The target was an ArsR family transcriptional regulator from an unclassified Acidovorax.

Target sequence: MTRAPALRKLLAVEPLYRDEIFEVMGGQRIHVLQAIDELKRSGDLDTPGGPKHFRCRYRLTPKGRARAFGSPA

Starting antibody Fv, numbered sequentially along each chain: VH: QVHLVQSGSELKKPGASVKVSCKASGYIFTDRFMKWVRQAPGQGLEWMGWINPDTGKLAYAQGFTGRFVFSLDTSVDTAFLEISSLKTEDTGIYYCATDDSDDADSGDNLYLRLGVWGRGTLVTVSS VL: QSVLTQPPSASGTPGQSVNISCSGSSSDTGVFLAYWYQQLPGTAPKLLIYRIRRRASGVPDRFSGSKSDTSASLAISGLRSEDEADYYCATTDISTRSLLFGGGTKLTVL

All structures and outcomes below were predicted rather than measured, and real binding may differ.

## Light I94R

According to the prediction, light I94R made the binder far worse at holding the target. Ile94, in CDR-L3, had rested against target Lys9, whereas the mutant could not be placed reliably on the target. Repulsion between arginine and that lysine was a plausible cause.

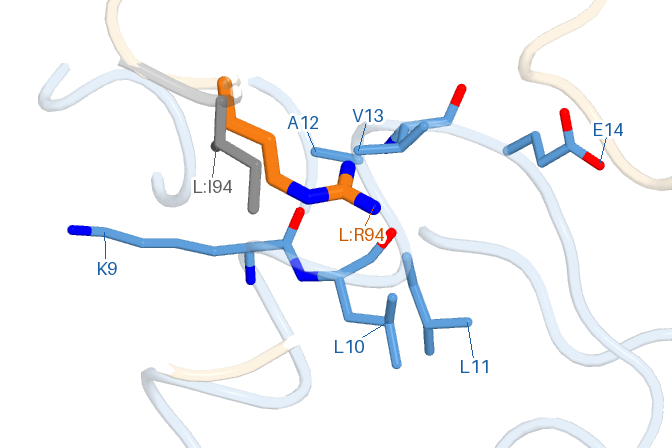
Light I94R laid onto the earlier design's pose, with the old side chain gray, the new one orange and target Lys9 through Glu14 blue. Here and below, any dashes link polar atoms that lie close in one sampled model; the text goes by what most predictions agree on, which may be fewer bonds.

## Light F32V

With light F32V in place, the modelled binder engaged the target about as well as the running best. Both side chains at this CDR-L1 position only grazed target Val24, suggesting that the ring contributed little. The starting design was retained.

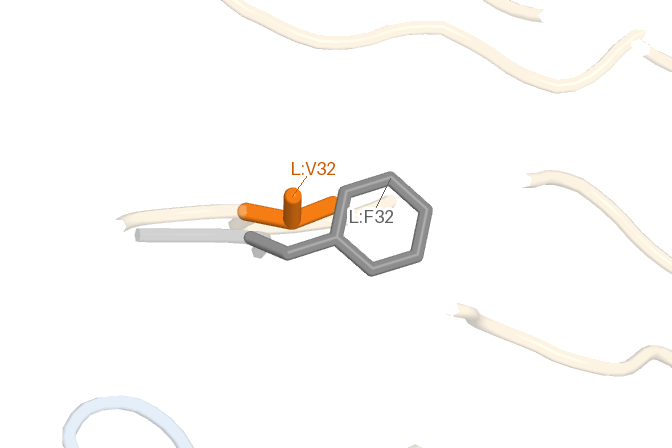
Light F32V, with no target residue near enough to be drawn.

## Heavy D103E

Heavy D103E helped predicted binding and gave a new running best. Like aspartate, glutamate at this CDR-H3 position formed a salt bridge with target Arg57. Elsewhere, heavy Leu110 gained a backbone hydrogen bond with target Val13, and light Ile94 came to lie against target Ala6. The extra methylene may have let the loop settle while preserving the charge pair.

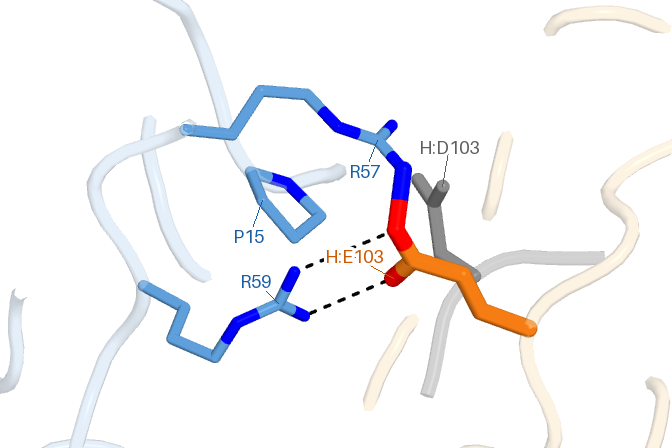
Heavy D103E with target Pro15, Arg57 and Arg59, the old binder laid onto the new pose.

## Light L33M

The light L33M mutant was predicted to outperform the running best and was carried forward. In CDR-L1 of the preceding design, Leu33 packed against target Val24; methionine reached target Leu10 as well. Its longer, more flexible chain probably spanned this hydrophobic patch more easily.

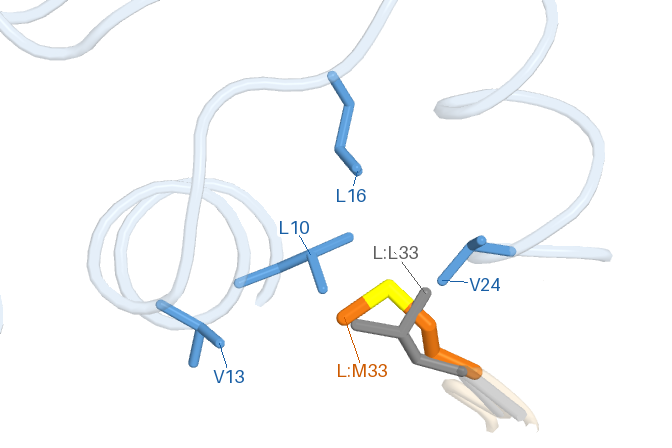
Light L33M with target Leu10, Val13, Leu16 and Val24.

## Heavy D108V

In the prediction, heavy D108V greatly weakened the binder's hold. Asp108, in CDR-H3, had both packed and formed a salt bridge with target Arg65, but valine found no consistent partner. Target Val13 also lost its backbone hydrogen bonds with heavy Leu110 and Tyr111 and its packing with heavy Leu112. New contacts from light Met33 and Tyr35 did not compensate. The short, β-branched valine may have both fallen short of Arg65 and distorted the loop.

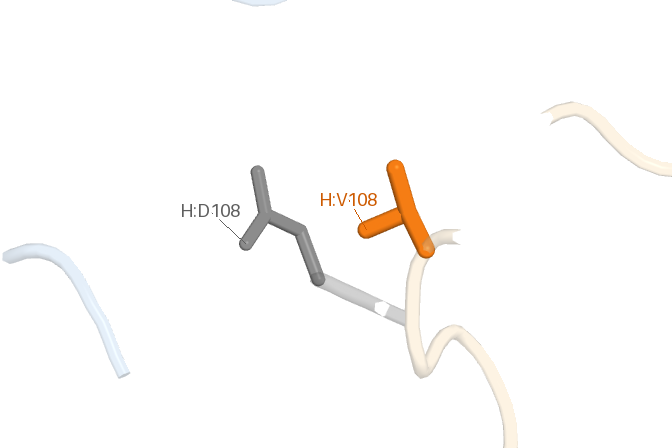
Heavy D108V, the old binder laid onto the new pose, with no target residue near enough to be drawn.

## Light I94R on the updated binder

With light I94R added to the two retained mutations, computed engagement fell far below that of the running best. Ile94 had by now lain against target Ala6, Lys9 and Leu10, and arginine again left no dependable binding geometry. A positive charge appeared ill suited to this helical surface of nonpolar residues and lysine.

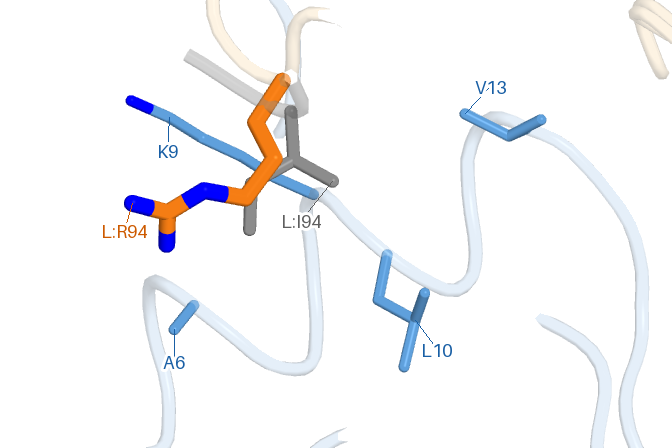
Light I94R with target Ala6, Lys9, Leu10 and Val13.

## Heavy L112P

Heavy L112P severely hindered predicted binding. Proline kept this CDR-H3 position's packing on target Val13, but heavy Leu110 and Tyr111 lost their backbone hydrogen bonds with that residue, as did light Phe32 with target Val24. Proline restricts the main chain and lacks an amide hydrogen, so it probably bent the loop out of register, a cost that new packing elsewhere did not repay.

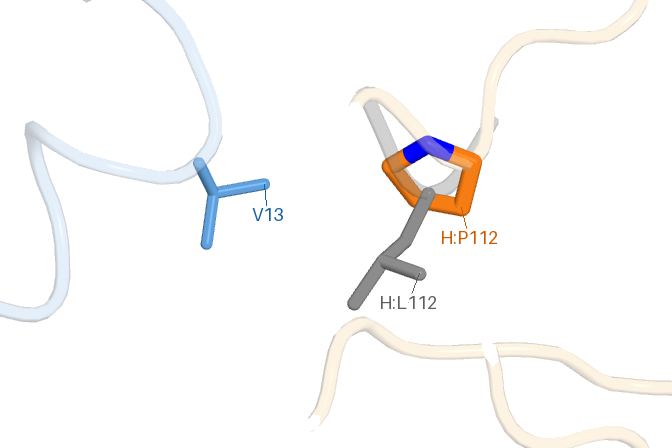
Heavy L112P with target Val13.

## Light Y35K

The light Y35K mutant performed far worse than the running best in the model. Tyr35, in CDR-L1, had only brushed target Val13, and lysine made no lasting contact, so direct interactions explained little. Despite some gains elsewhere, heavy Leu112 no longer packed on target Val13, and backbone hydrogen bonds from heavy Leu110 to Val13 and light Phe32 to target Val24 disappeared. Replacing a ring with a charge may have unsettled the neighbouring loops.

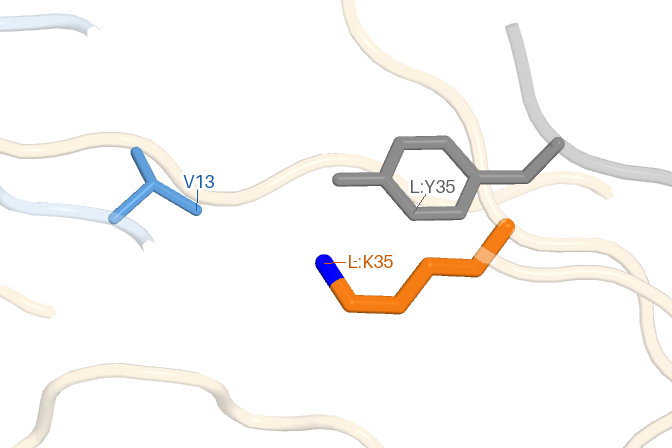
Light Y35K with target Val13.

## Light R97L

Light R97L was predicted to improve the binder's hold and joined the running best. Arg97, in CDR-L3, had packed against target Phe69; leucine did so while also contacting target Lys9. Heavy Lys57 and Leu110 closed onto Phe69 too, and Leu110 exchanged its backbone hydrogen bond with target Val13 for packing. A smaller, uncharged side chain presumably allowed tighter clustering around the aromatic ring.

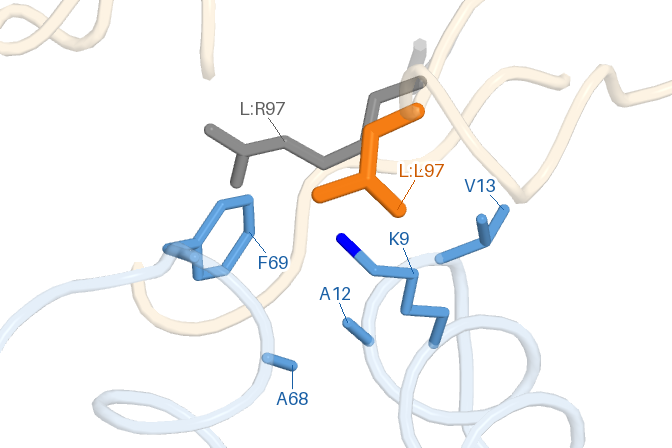
Light R97L with target Lys9, Ala12, Val13, Ala68 and Phe69.

## Light Y35F

With light Y35F in place, modelled engagement roughly matched the running best, which kept its tyrosine. Tyr35 had lightly touched target Val13 and Glu14, and phenylalanine only Glu14. Taken with the lysine mutant, this suggested that an uncharged ring mattered more than the hydroxyl.

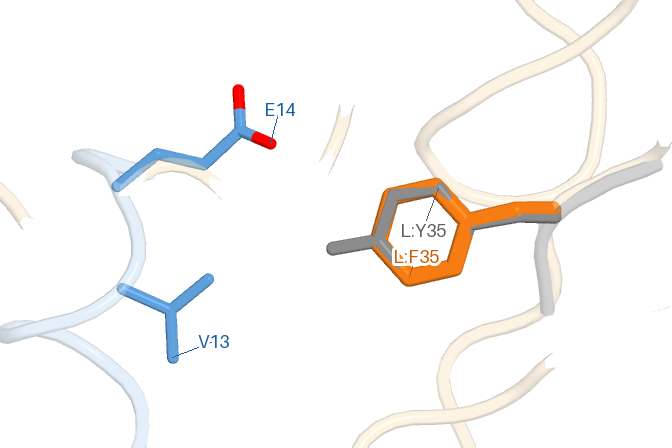
Light Y35F with target Val13 and Glu14.

## Heavy L110V

Heavy L110V was essentially neutral for predicted binding and was not adopted. In CDR-H3, valine preserved the backbone hydrogen bond with target Ala12 and the packing on Phe69, but no longer reached Val13. Heavy Asn109 gained hydrogen bonds to the backbone of target Leu11 and Ala12, while heavy Glu103 lost a salt bridge it had by then formed with target Arg59. These changes may have cancelled out.

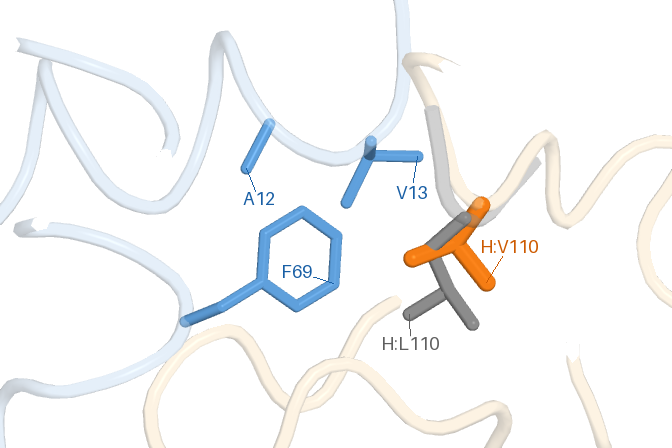
Heavy L110V with target Ala12, Val13 and Phe69.

## Heavy D108Y

The heavy D108Y mutant was computed to be on par with the running best, which stood unchanged. Tyrosine gave up the salt bridge with target Arg65 but still lay against it. Since valine had lost both interactions, albeit in an earlier design, reaching Arg65 seemed more important than pairing with its charge.

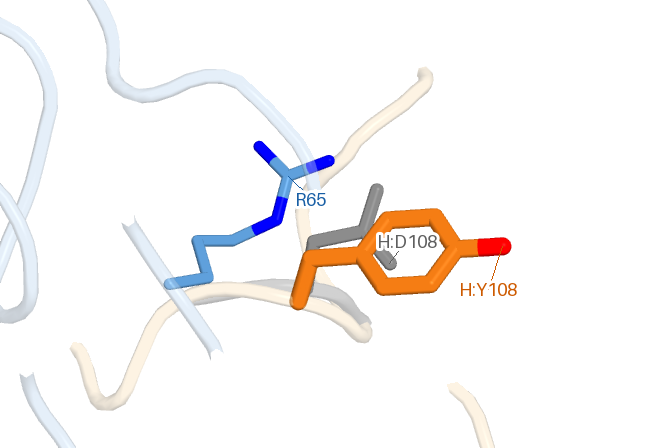
Heavy D108Y with target Arg65.

## Heavy L112F

According to the prediction, heavy L112F left the binder's hold much the same, and leucine stayed. Both residues packed on target Val13, with which heavy Leu110 regained its backbone hydrogen bond. Extra hydrophobic bulk was apparently acceptable where proline's constraint had not been.

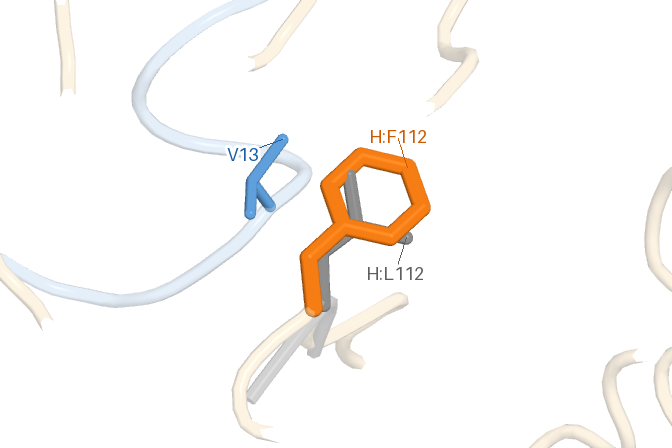
Heavy L112F with target Val13.

## Light I94P

With light I94P, the binder was expected to engage the target about as well as the running best, and isoleucine was kept. Proline maintained contact with target Lys9 but relinquished Ala6 and Leu10. Arginine's penalty therefore probably reflected its charge or size more than lost packing.

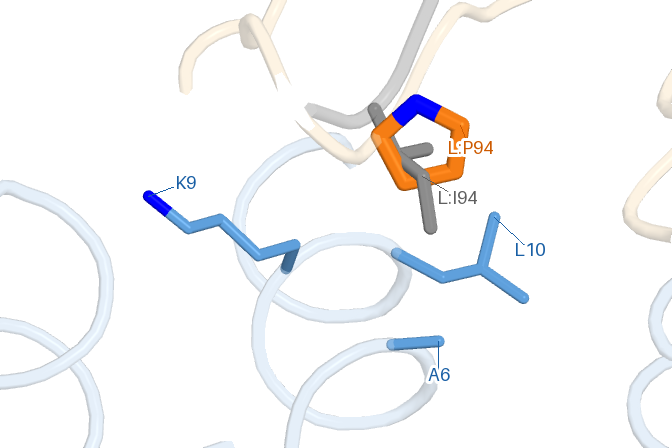
Light I94P with target Ala6, Lys9 and Leu10.

## Light R54H

Light R54H made little difference to predicted binding and was not retained. Arg54, in CDR-L2, had formed a salt bridge with target Glu20, which histidine scarcely reached. Light Arg51 also paired with Glu20 in the running best, perhaps making the second bridge dispensable.

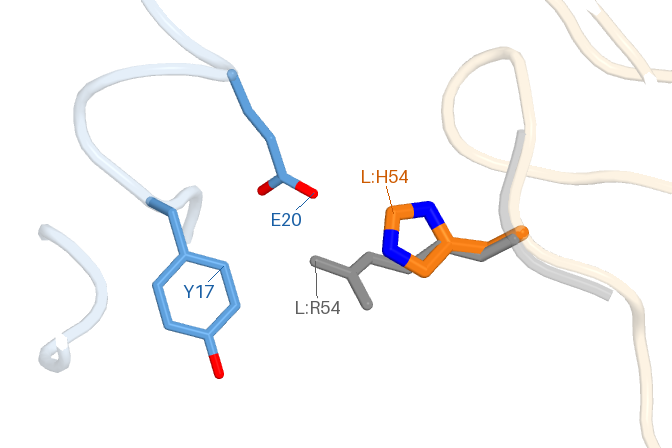
Light R54H with target Tyr17 and Glu20.

## The final design and the target's preferences

The best design overall, heavy D103E + light L33M + light R97L, was predicted to bind far better than the starting Fv, with a confidently modelled interface.

Final sequence: VH: QVHLVQSGSELKKPGASVKVSCKASGYIFTDRFMKWVRQAPGQGLEWMGWINPDTGKLAYAQGFTGRFVFSLDTSVDTAFLEISSLKTEDTGIYYCATDDSDEADSGDNLYLRLGVWGRGTLVTVSS VL: QSVLTQPPSASGTPGQSVNISCSGSSSDTGVFMAYWYQQLPGTAPKLLIYRIRRRASGVPDRFSGSKSDTSASLAISGLRSEDEADYYCATTDISTLSLLFGGGTKLTVL

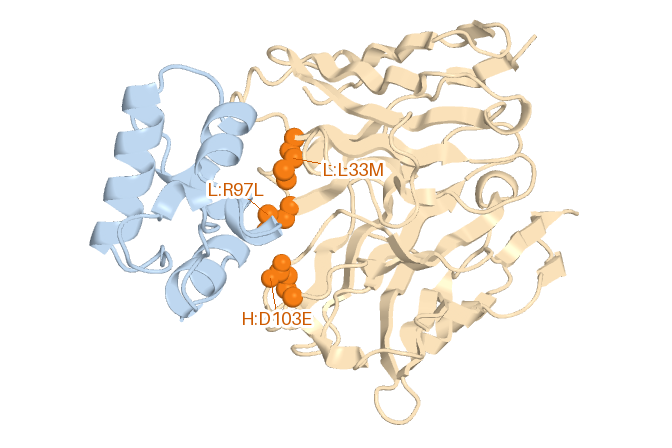
The final complex, with the target pale blue, the binder pale orange and side chains differing from the start as orange spheres.

The predictions favoured nonpolar side chains against target Lys9, Leu10, Val13, Val24 and Phe69: methionine at light 33, leucine at light 97, isoleucine or proline at light 94, leucine or valine at heavy 110, and leucine or phenylalanine at heavy 112. They also favoured an aromatic ring at light 35 and a CDR-H3 backbone able to pair with target Ala12 and Val13.

Complementary charges bordered this core. Heavy Glu103, preferred over aspartate, and Asp105 met target Arg57 and Arg59, while the CDR-L2 arginines met target Glu14, Glu20 and Glu23, although only light Arg54 among those arginines was tested. Heavy 108 appeared to need a side chain that could contact target Arg65, either aspartate or tyrosine. The substitutions to avoid, on these predictions, were those that put positive charge at light 94 or light 35, or disturbed the CDR-H3 backbone pairing, as valine at heavy 108 and proline at heavy 112 did.